# Replacements in a nanobody against a GIY-YIG domain protein

The target was a GIY-YIG domain-containing protein from *Planctobacterium marinum*.

Target: MVAKTLMWFVYLLRVQQSQALYCGISNDLEARIASHRKGTGAKYLRNKPFELVWFMALEGRSLASKYEYQIKRLPKKEKERLVQNAPHPVHFDFSDQQ

Starting nanobody, numbered sequentially: QVQLQESGGGLEQPGGSLRLSCATSGVISSFNLIGWYRQAPGKQRELVATFLTESSTLYADFVEGRFTISRDNAKNTVYLQMNGLRPEDTAVYYCHAQRISPRRISVGNYWGQGTQVTVSS

A model of the two together, with the target as the first chain:
């Protein structure tokens, strides 16, 4: 119960035109992504197609904020390594739970 | 069916050292995150250290350079070397692994049973 209700996410979006990585946090990643797509989220992302390419789940907003700061400061090469290590649907199927 | 098994906890004096191990039943490189959390009585579970990639790690601020995370991919094992132990490090230490699917916006979290670390005051 506690882990489910306290989970926060640090995430990276790839902006398709510029290939830039945008970093944010949220306690409801699906809703936040939907908000960005509708143009009611971050101003930087309005009218810019993007794709969620990485995230990590953390217990609590304070921790998510700390690691958002650290992730943002990573060189682009290191951020790209995070994205490269994220599972690709072709290579992983999370729906195959027992 | 990922299983994580911690070992290496125990009782130590302030300033002492312990090395925790986490043996995994899965291929360690298949996880997006693998590392350590801890939980003291009455407190929320908190991150201690984790690999973000094979070469990038995050440490919590309270670690202050005293702990070092490492891994042995061939043995599917992650370690936490704990030096300069303090009474406030007393907690159950958990191995944690995470797999993600960005397209599905889904996450699998895997936790060990925990190992007790006690540092006398």
């Amino acid at each position: 119960m506690v882990a489910k209700t306290l989970m926060w996410f640090v995430y990276l979006l790839r902006v398709q035109q510029s290939q830039a990585l945008y970093c944010g946090i949220s306690n409801d990643l699906e809703a936040r992504i939907a908000s960005h797509r509708k143009g009611t989220g971050a101003k930087y992302l309005r009218n810019k197609p993007f794709e969620l390419v990485w995230f990590m789940a953390l217990e609590g907003r304070s921790l998510a904020s700390k690691y958002e700061y650290q992730i943002k400061r990573l060189p682009k090469k290191e951020k790209e390594r995070l994205v490269q290590n994220a599972p690709h649907p072709v290579h992983f199927d999370f729906s195959d739970q027992q | 069916q990922v299983q994580l098994q911690e070992s290496g906890g125990g009782l130590e004096q302030p300033g002492g050292s312990l090395r925790l191990s986490c043996a995994t039943s899965g291929v360690i490189s298949s996880f997006n995150l693998i590392g350590w959390y801890r939980q003291a009585p009455g407190k929320q579970r908190e991150l201690v250290a984790t690999f973000l990639t094979e070469s990038s790690t995050l440490y919590a601020d309270f670690v202050e350079g005293r702990f070092t995370i490492s891994r042995d991919n061939a043995k599917n094992t992650v370690y936490l070397q704990m030096n300069g132990l303090r009474p406030e490090d007393t907690a159950v230490y958990y191995c944690h692994a995470q797999r993600i699917s960005p397209r599905r916006i889904s996450v699998g979290n895997y936790w060990g049973q925990g190992t007790q670390v006690t540092v006398s005051s």

All structures and outcomes were computed rather than measured, so experiments might show different effects.

## S101N

In CDR3, S101 rested against target F94. Introducing S101N improved predicted binding, and this candidate became the reference. N101 only grazed target F55, and CDR2 lost packing against target L82 and N85, so the contacts did not explain the gain.

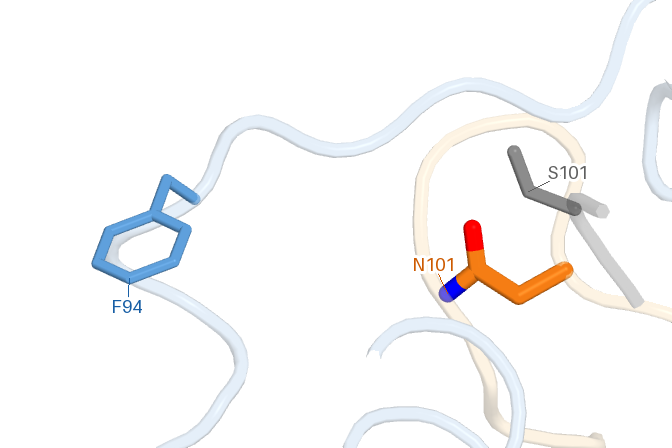
S101N near target F94, with the old side chain gray, the new orange and the target blue. Throughout, dashed lines are the polar contacts of just the one model drawn; a bond that most other predictions lack is treated as absent in the text.

## I100R+G108Y

In CDR3, I100 packed against target W54, F55 and P87, while G108 had no lasting contact. The binder bearing I100R+G108Y was predicted to outperform the reference and replaced it. R100 packed against target F55 and hydrogen-bonded to its backbone, while Y108 found no stable partner. The pose shifted, and binder D61 lost its salt bridge to target K66. The new hydrogen bond may have helped, but neither replacement was tested alone.

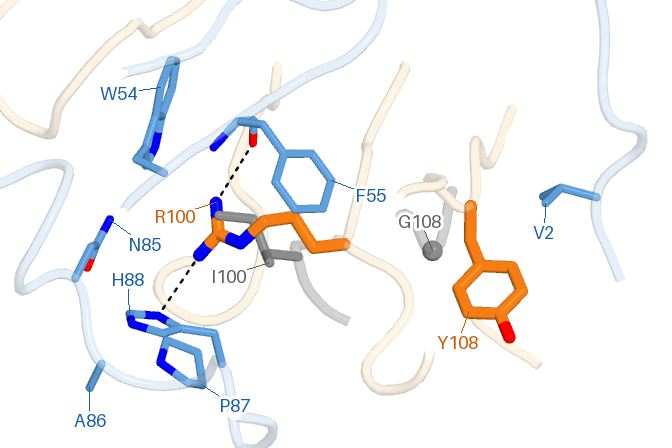
I100R+G108Y with target W54, F55 and N85 to H88.

## S55G

S55 in CDR2 hydrogen-bonded to target E78. Modelling S55G suggested poorer binding, and it was dropped. Glycine made no lasting contact. Although binder S56 took up a bond to E78, this apparently did not compensate for the missing hydroxyl.

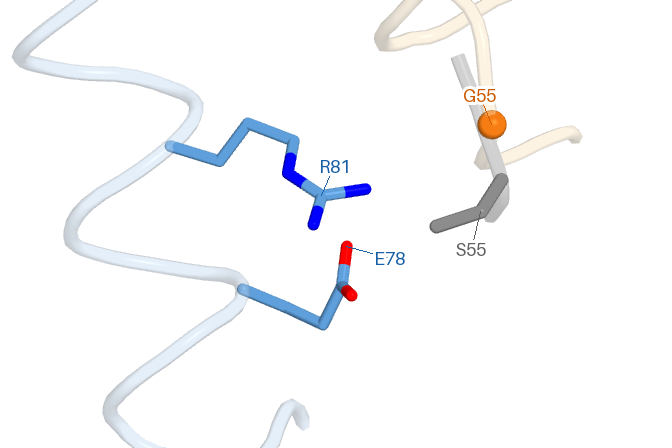
S55G beside target E78 and R81.

## N32Y

N32 in CDR1 lightly touched target F55 and M56. With N32Y, computed engagement was reduced, and the reference stood. Y32 packed against target A86 and P87, and polar contacts formed elsewhere, while binder L52 left target Q70. These mixed changes offered no clear explanation.

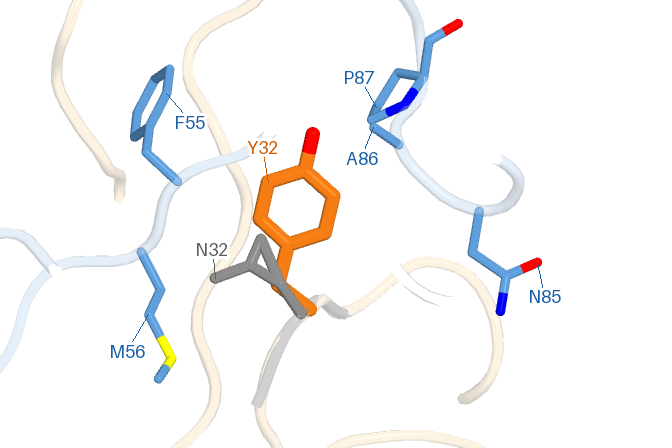
N32Y among target F55, M56, A86 and P87.

## S29G

S29 in CDR1 brushed target N85. The modelled S29G variant seemed no different as a binder and was not kept. G29 had no stable contact, suggesting that the serine's contact had contributed little.

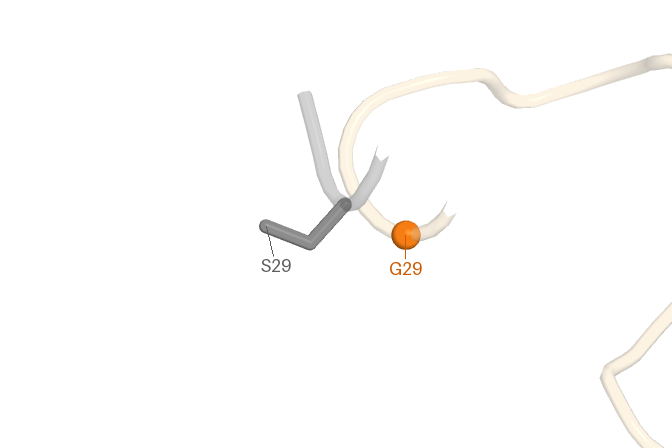
The S29G site, with no target residue close enough to draw.

## L33G

L33 in CDR1 lay against target M56 and Y67. With L33G, predicted binding went up, making this candidate the reference. G33 only skimmed M56, and framework R45 gained a salt bridge to target E59. Removing bulk may have let the surrounding interface settle more favorably.

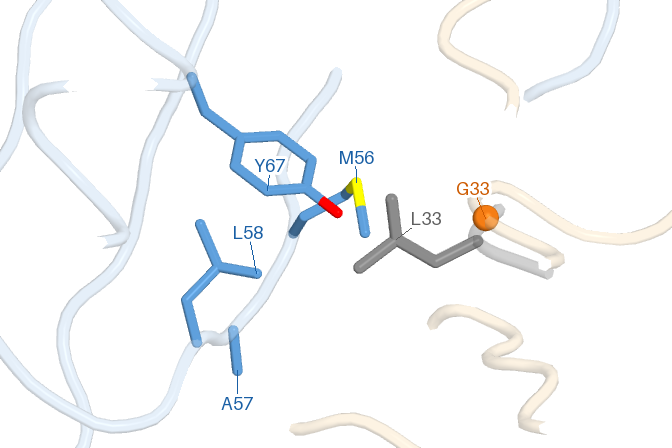
L33G facing target M56, A57, L58 and Y67.

## L52M+R100K

L52 in CDR2 contacted target Y67, while R100 in CDR3 now packed against target F55 and P87 and hydrogen-bonded to the P87 backbone. Introducing L52M+R100K was a large setback for predicted binding, and both were discarded. M52 touched target Y67 and Q70, and K100 touched F55 and V90 without a backbone bond. Lysine kept the charge but may have lacked arginine's hydrogen-bonding geometry, although the methionine could also have been responsible.

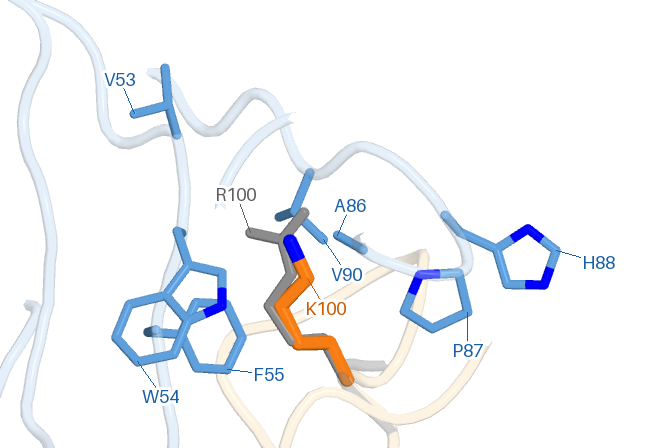
R100K with target F55, P87 and V90 among the surrounding residues.

## S30A

S30 in CDR1 made glancing contact with target N85. The binder bearing S30A was predicted to perform like the reference, which was retained. A30 had no lasting partner, so the hydroxyl appeared dispensable in this pose.

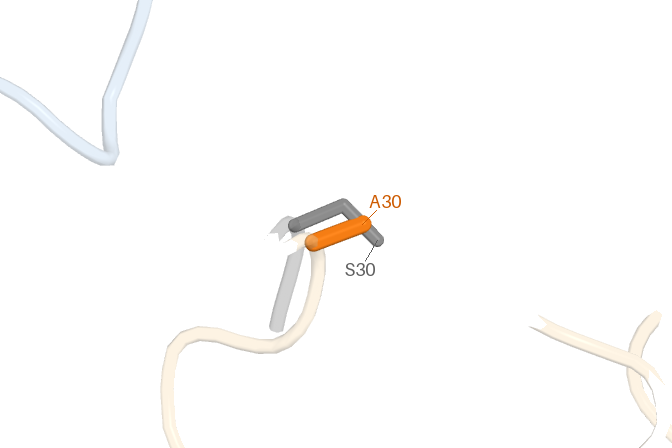
The S30A site, with no target residue near enough to show.

## L58D

L58 in CDR2 packed against target Y67 and Q70. Modelling L58D suggested much poorer binding, and it was rejected. D58 formed a salt bridge with target K66 and hydrogen bonds with Y67 and Q70, but binder T53 and S55 lost their bonds to target E78. Those losses, and the cost of partly burying a charge, probably outweighed the gains.

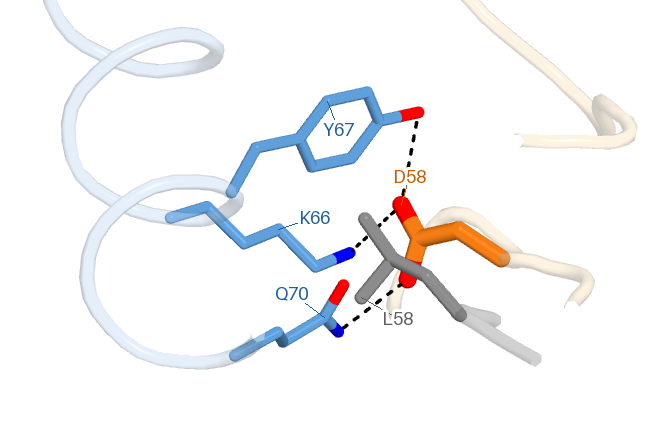
L58D against target K66, Y67 and Q70.

## G33W

G33 in CDR1 scarcely reached target M56. Computed engagement with G33W was sharply reduced, so glycine stayed. W33 packed against target W54, M56, Y67 and I71. Since glycine had also beaten leucine, bulk here probably hindered the overall fit despite adding contacts.

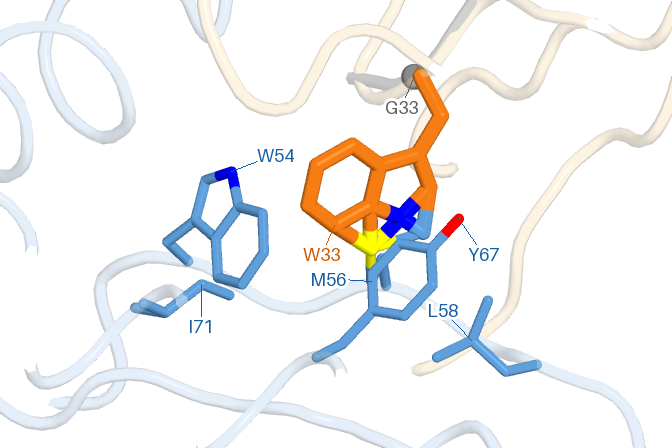
G33W among target W54, M56, Y67 and I71.

## I105G

I105 in CDR3 nestled among target F9, L29, E30, L52, F55 and F94. The modelled I105G variant seemed a much weaker binder and was set aside. The pose shifted, leaving G105 only faintly touching target F55 and H91 to F94. Removing the side chain likely cost the loop a hydrophobic anchor.

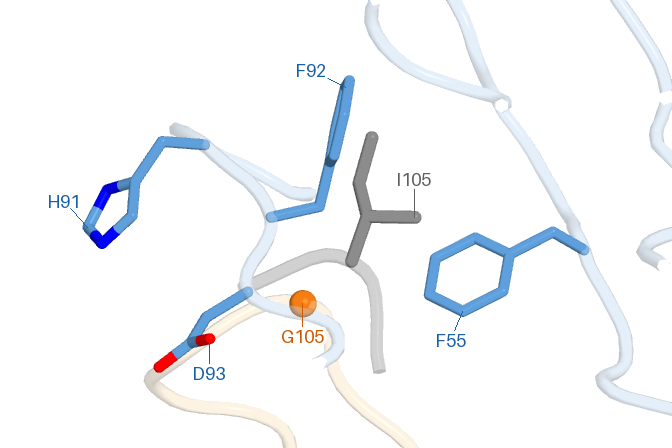
I105G near target F55 and H91 to D93, with the old binder laid onto the new pose.

## I105H

I105H put histidine in place of the same isoleucine on that largely hydrophobic patch. Predicted binding went down steeply, and isoleucine was retained. H105 packed against target E30 and F92 to F94 and bonded to the D93 backbone, but lacked the contacts with F9, L29, L52 and F55. A polar ring apparently substituted poorly for an aliphatic side chain.

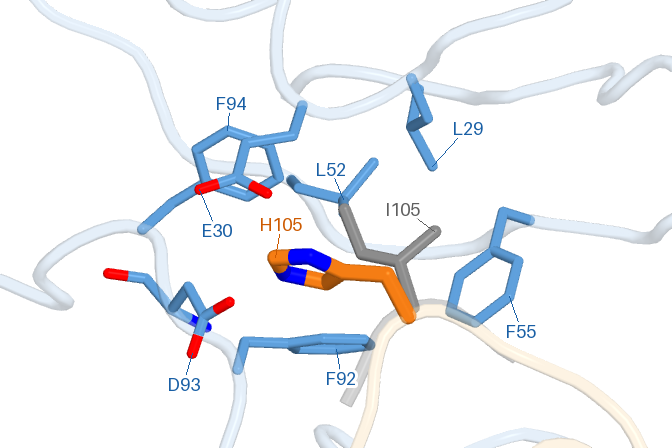
I105H with target L29, E30, L52, F55 and F92 to F94.

## P102L

P102 in CDR3 grazed target P87 and F92. Introducing P102L was a neutral change for predicted binding and was not carried forward. L102 merely brushed target H91, suggesting that neither residue contributed much in this pose.

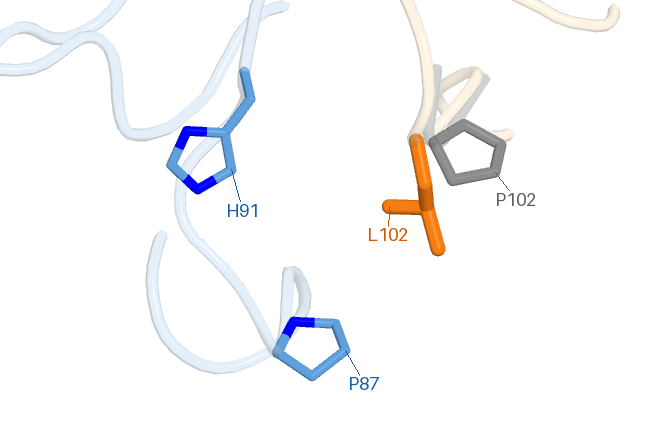
P102L near target P87 and H91.

## R104E

R104 in CDR3 lightly touched target F55 and F92. The binder bearing R104E was predicted to roughly match the reference and was not adopted. E104 only skimmed F55. Such marginal contact may explain why charge reversal was tolerated.

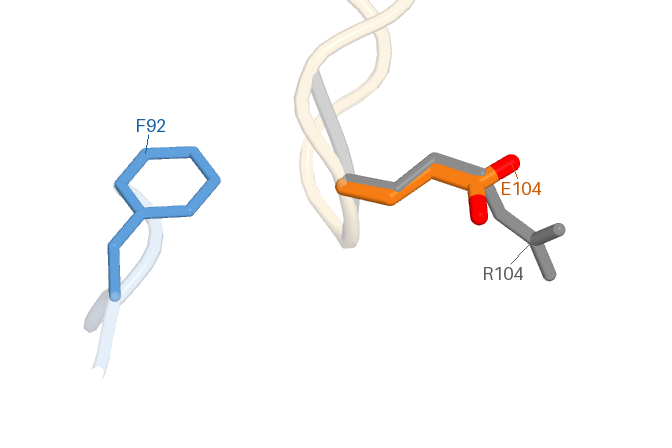
R104E beside target F92.

## V107F

V107 in CDR3 rested on target F55 and A57. Modelling V107F suggested better binding, and this candidate became the reference. F107 kept both contacts and reached target M7 and F9. The pose shifted, and binder R100 regained its bond to the target F55 backbone as binder N32 lost its own. The aromatic ring probably covered this hydrophobic strand surface more fully.

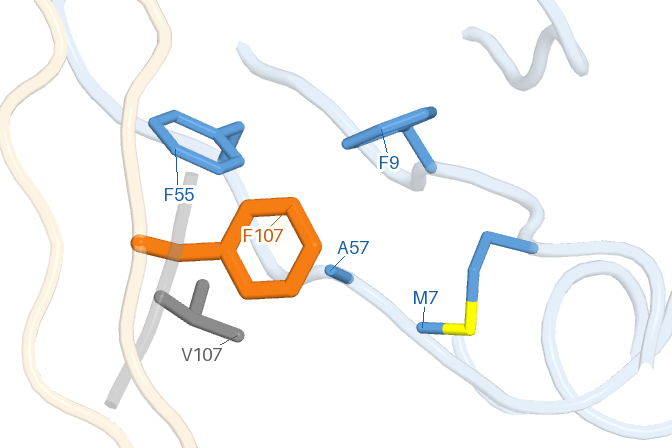
V107F against target M7, F9, F55 and A57.

## Q98S

Q98 in CDR3 packed against target A57 and hydrogen-bonded to its backbone. With Q98S, computed engagement was greatly reduced, and the reference stood. The complex could not be modelled reliably, leaving the new contacts unknown. Serine may have been too short to reach that backbone.

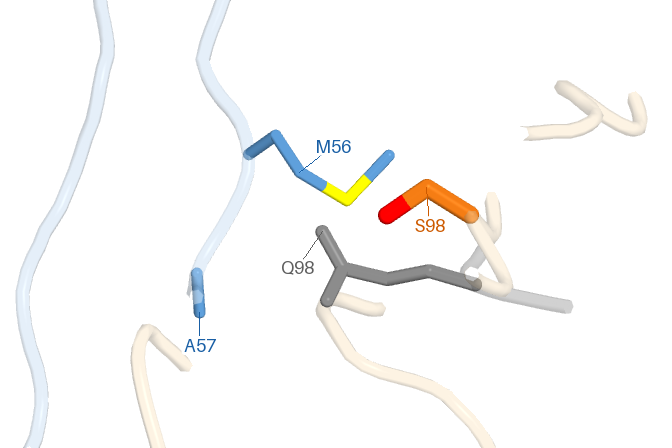
Q98S near target M56 and A57.

## Final design

The best design combined L33G+I100R+S101N+V107F+G108Y. Its predicted binding was far better than that of the starting nanobody, and its interface was modelled with confidence.

Final nanobody: QVQLQESGGGLEQPGGSLRLSCATSGVISSFNGIGWYRQAPGKQRELVATFLTESSTLYADFVEGRFTISRDNAKNTVYLQMNGLRPEDTAVYYCHAQRRNPRRISFYNYWGQGTQVTVSS

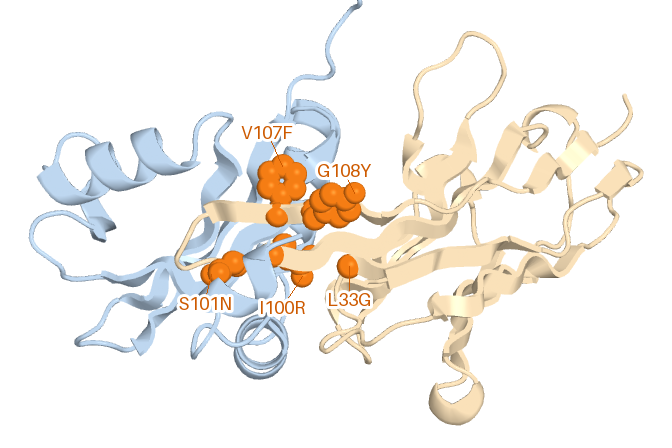
The final complex, with the target pale blue, the binder pale orange and side chains differing from the start as orange spheres.

## What the predictions favored

In CDR3, the predictions favored hydrophobic packing alongside hydrogen bonds to the target's strand backbone. Aliphatic I105 sat against target L29, E30 and L52, and aromatic F107 covered target M7, F9, F55 and A57. The long polar side chains of Q98 and R100 reached the backbone of target A57 and F55, respectively, although position 100 was only ever changed in pairs.

In CDR2, they favored a hydroxyl at S55, which joined T53 and S56 in bonding to target E78, and nonpolar L58 against the target helix bearing Y67 and Q70. Framework R45 and D61 formed salt bridges with target E59 and K66 but were never varied. In CDR1, glycine was the best residue tried at position 33.

The replacements tried at binder positions 29, 30, 102 and 104 mattered little, though all preceded the last pose shift. The predictions argued against bulk at 32 or 33, glycine at 55, aspartate at 58, shortening Q98, losing the aliphatic side chain at 105, and the pair L52M+R100K, even where these changes created new contacts.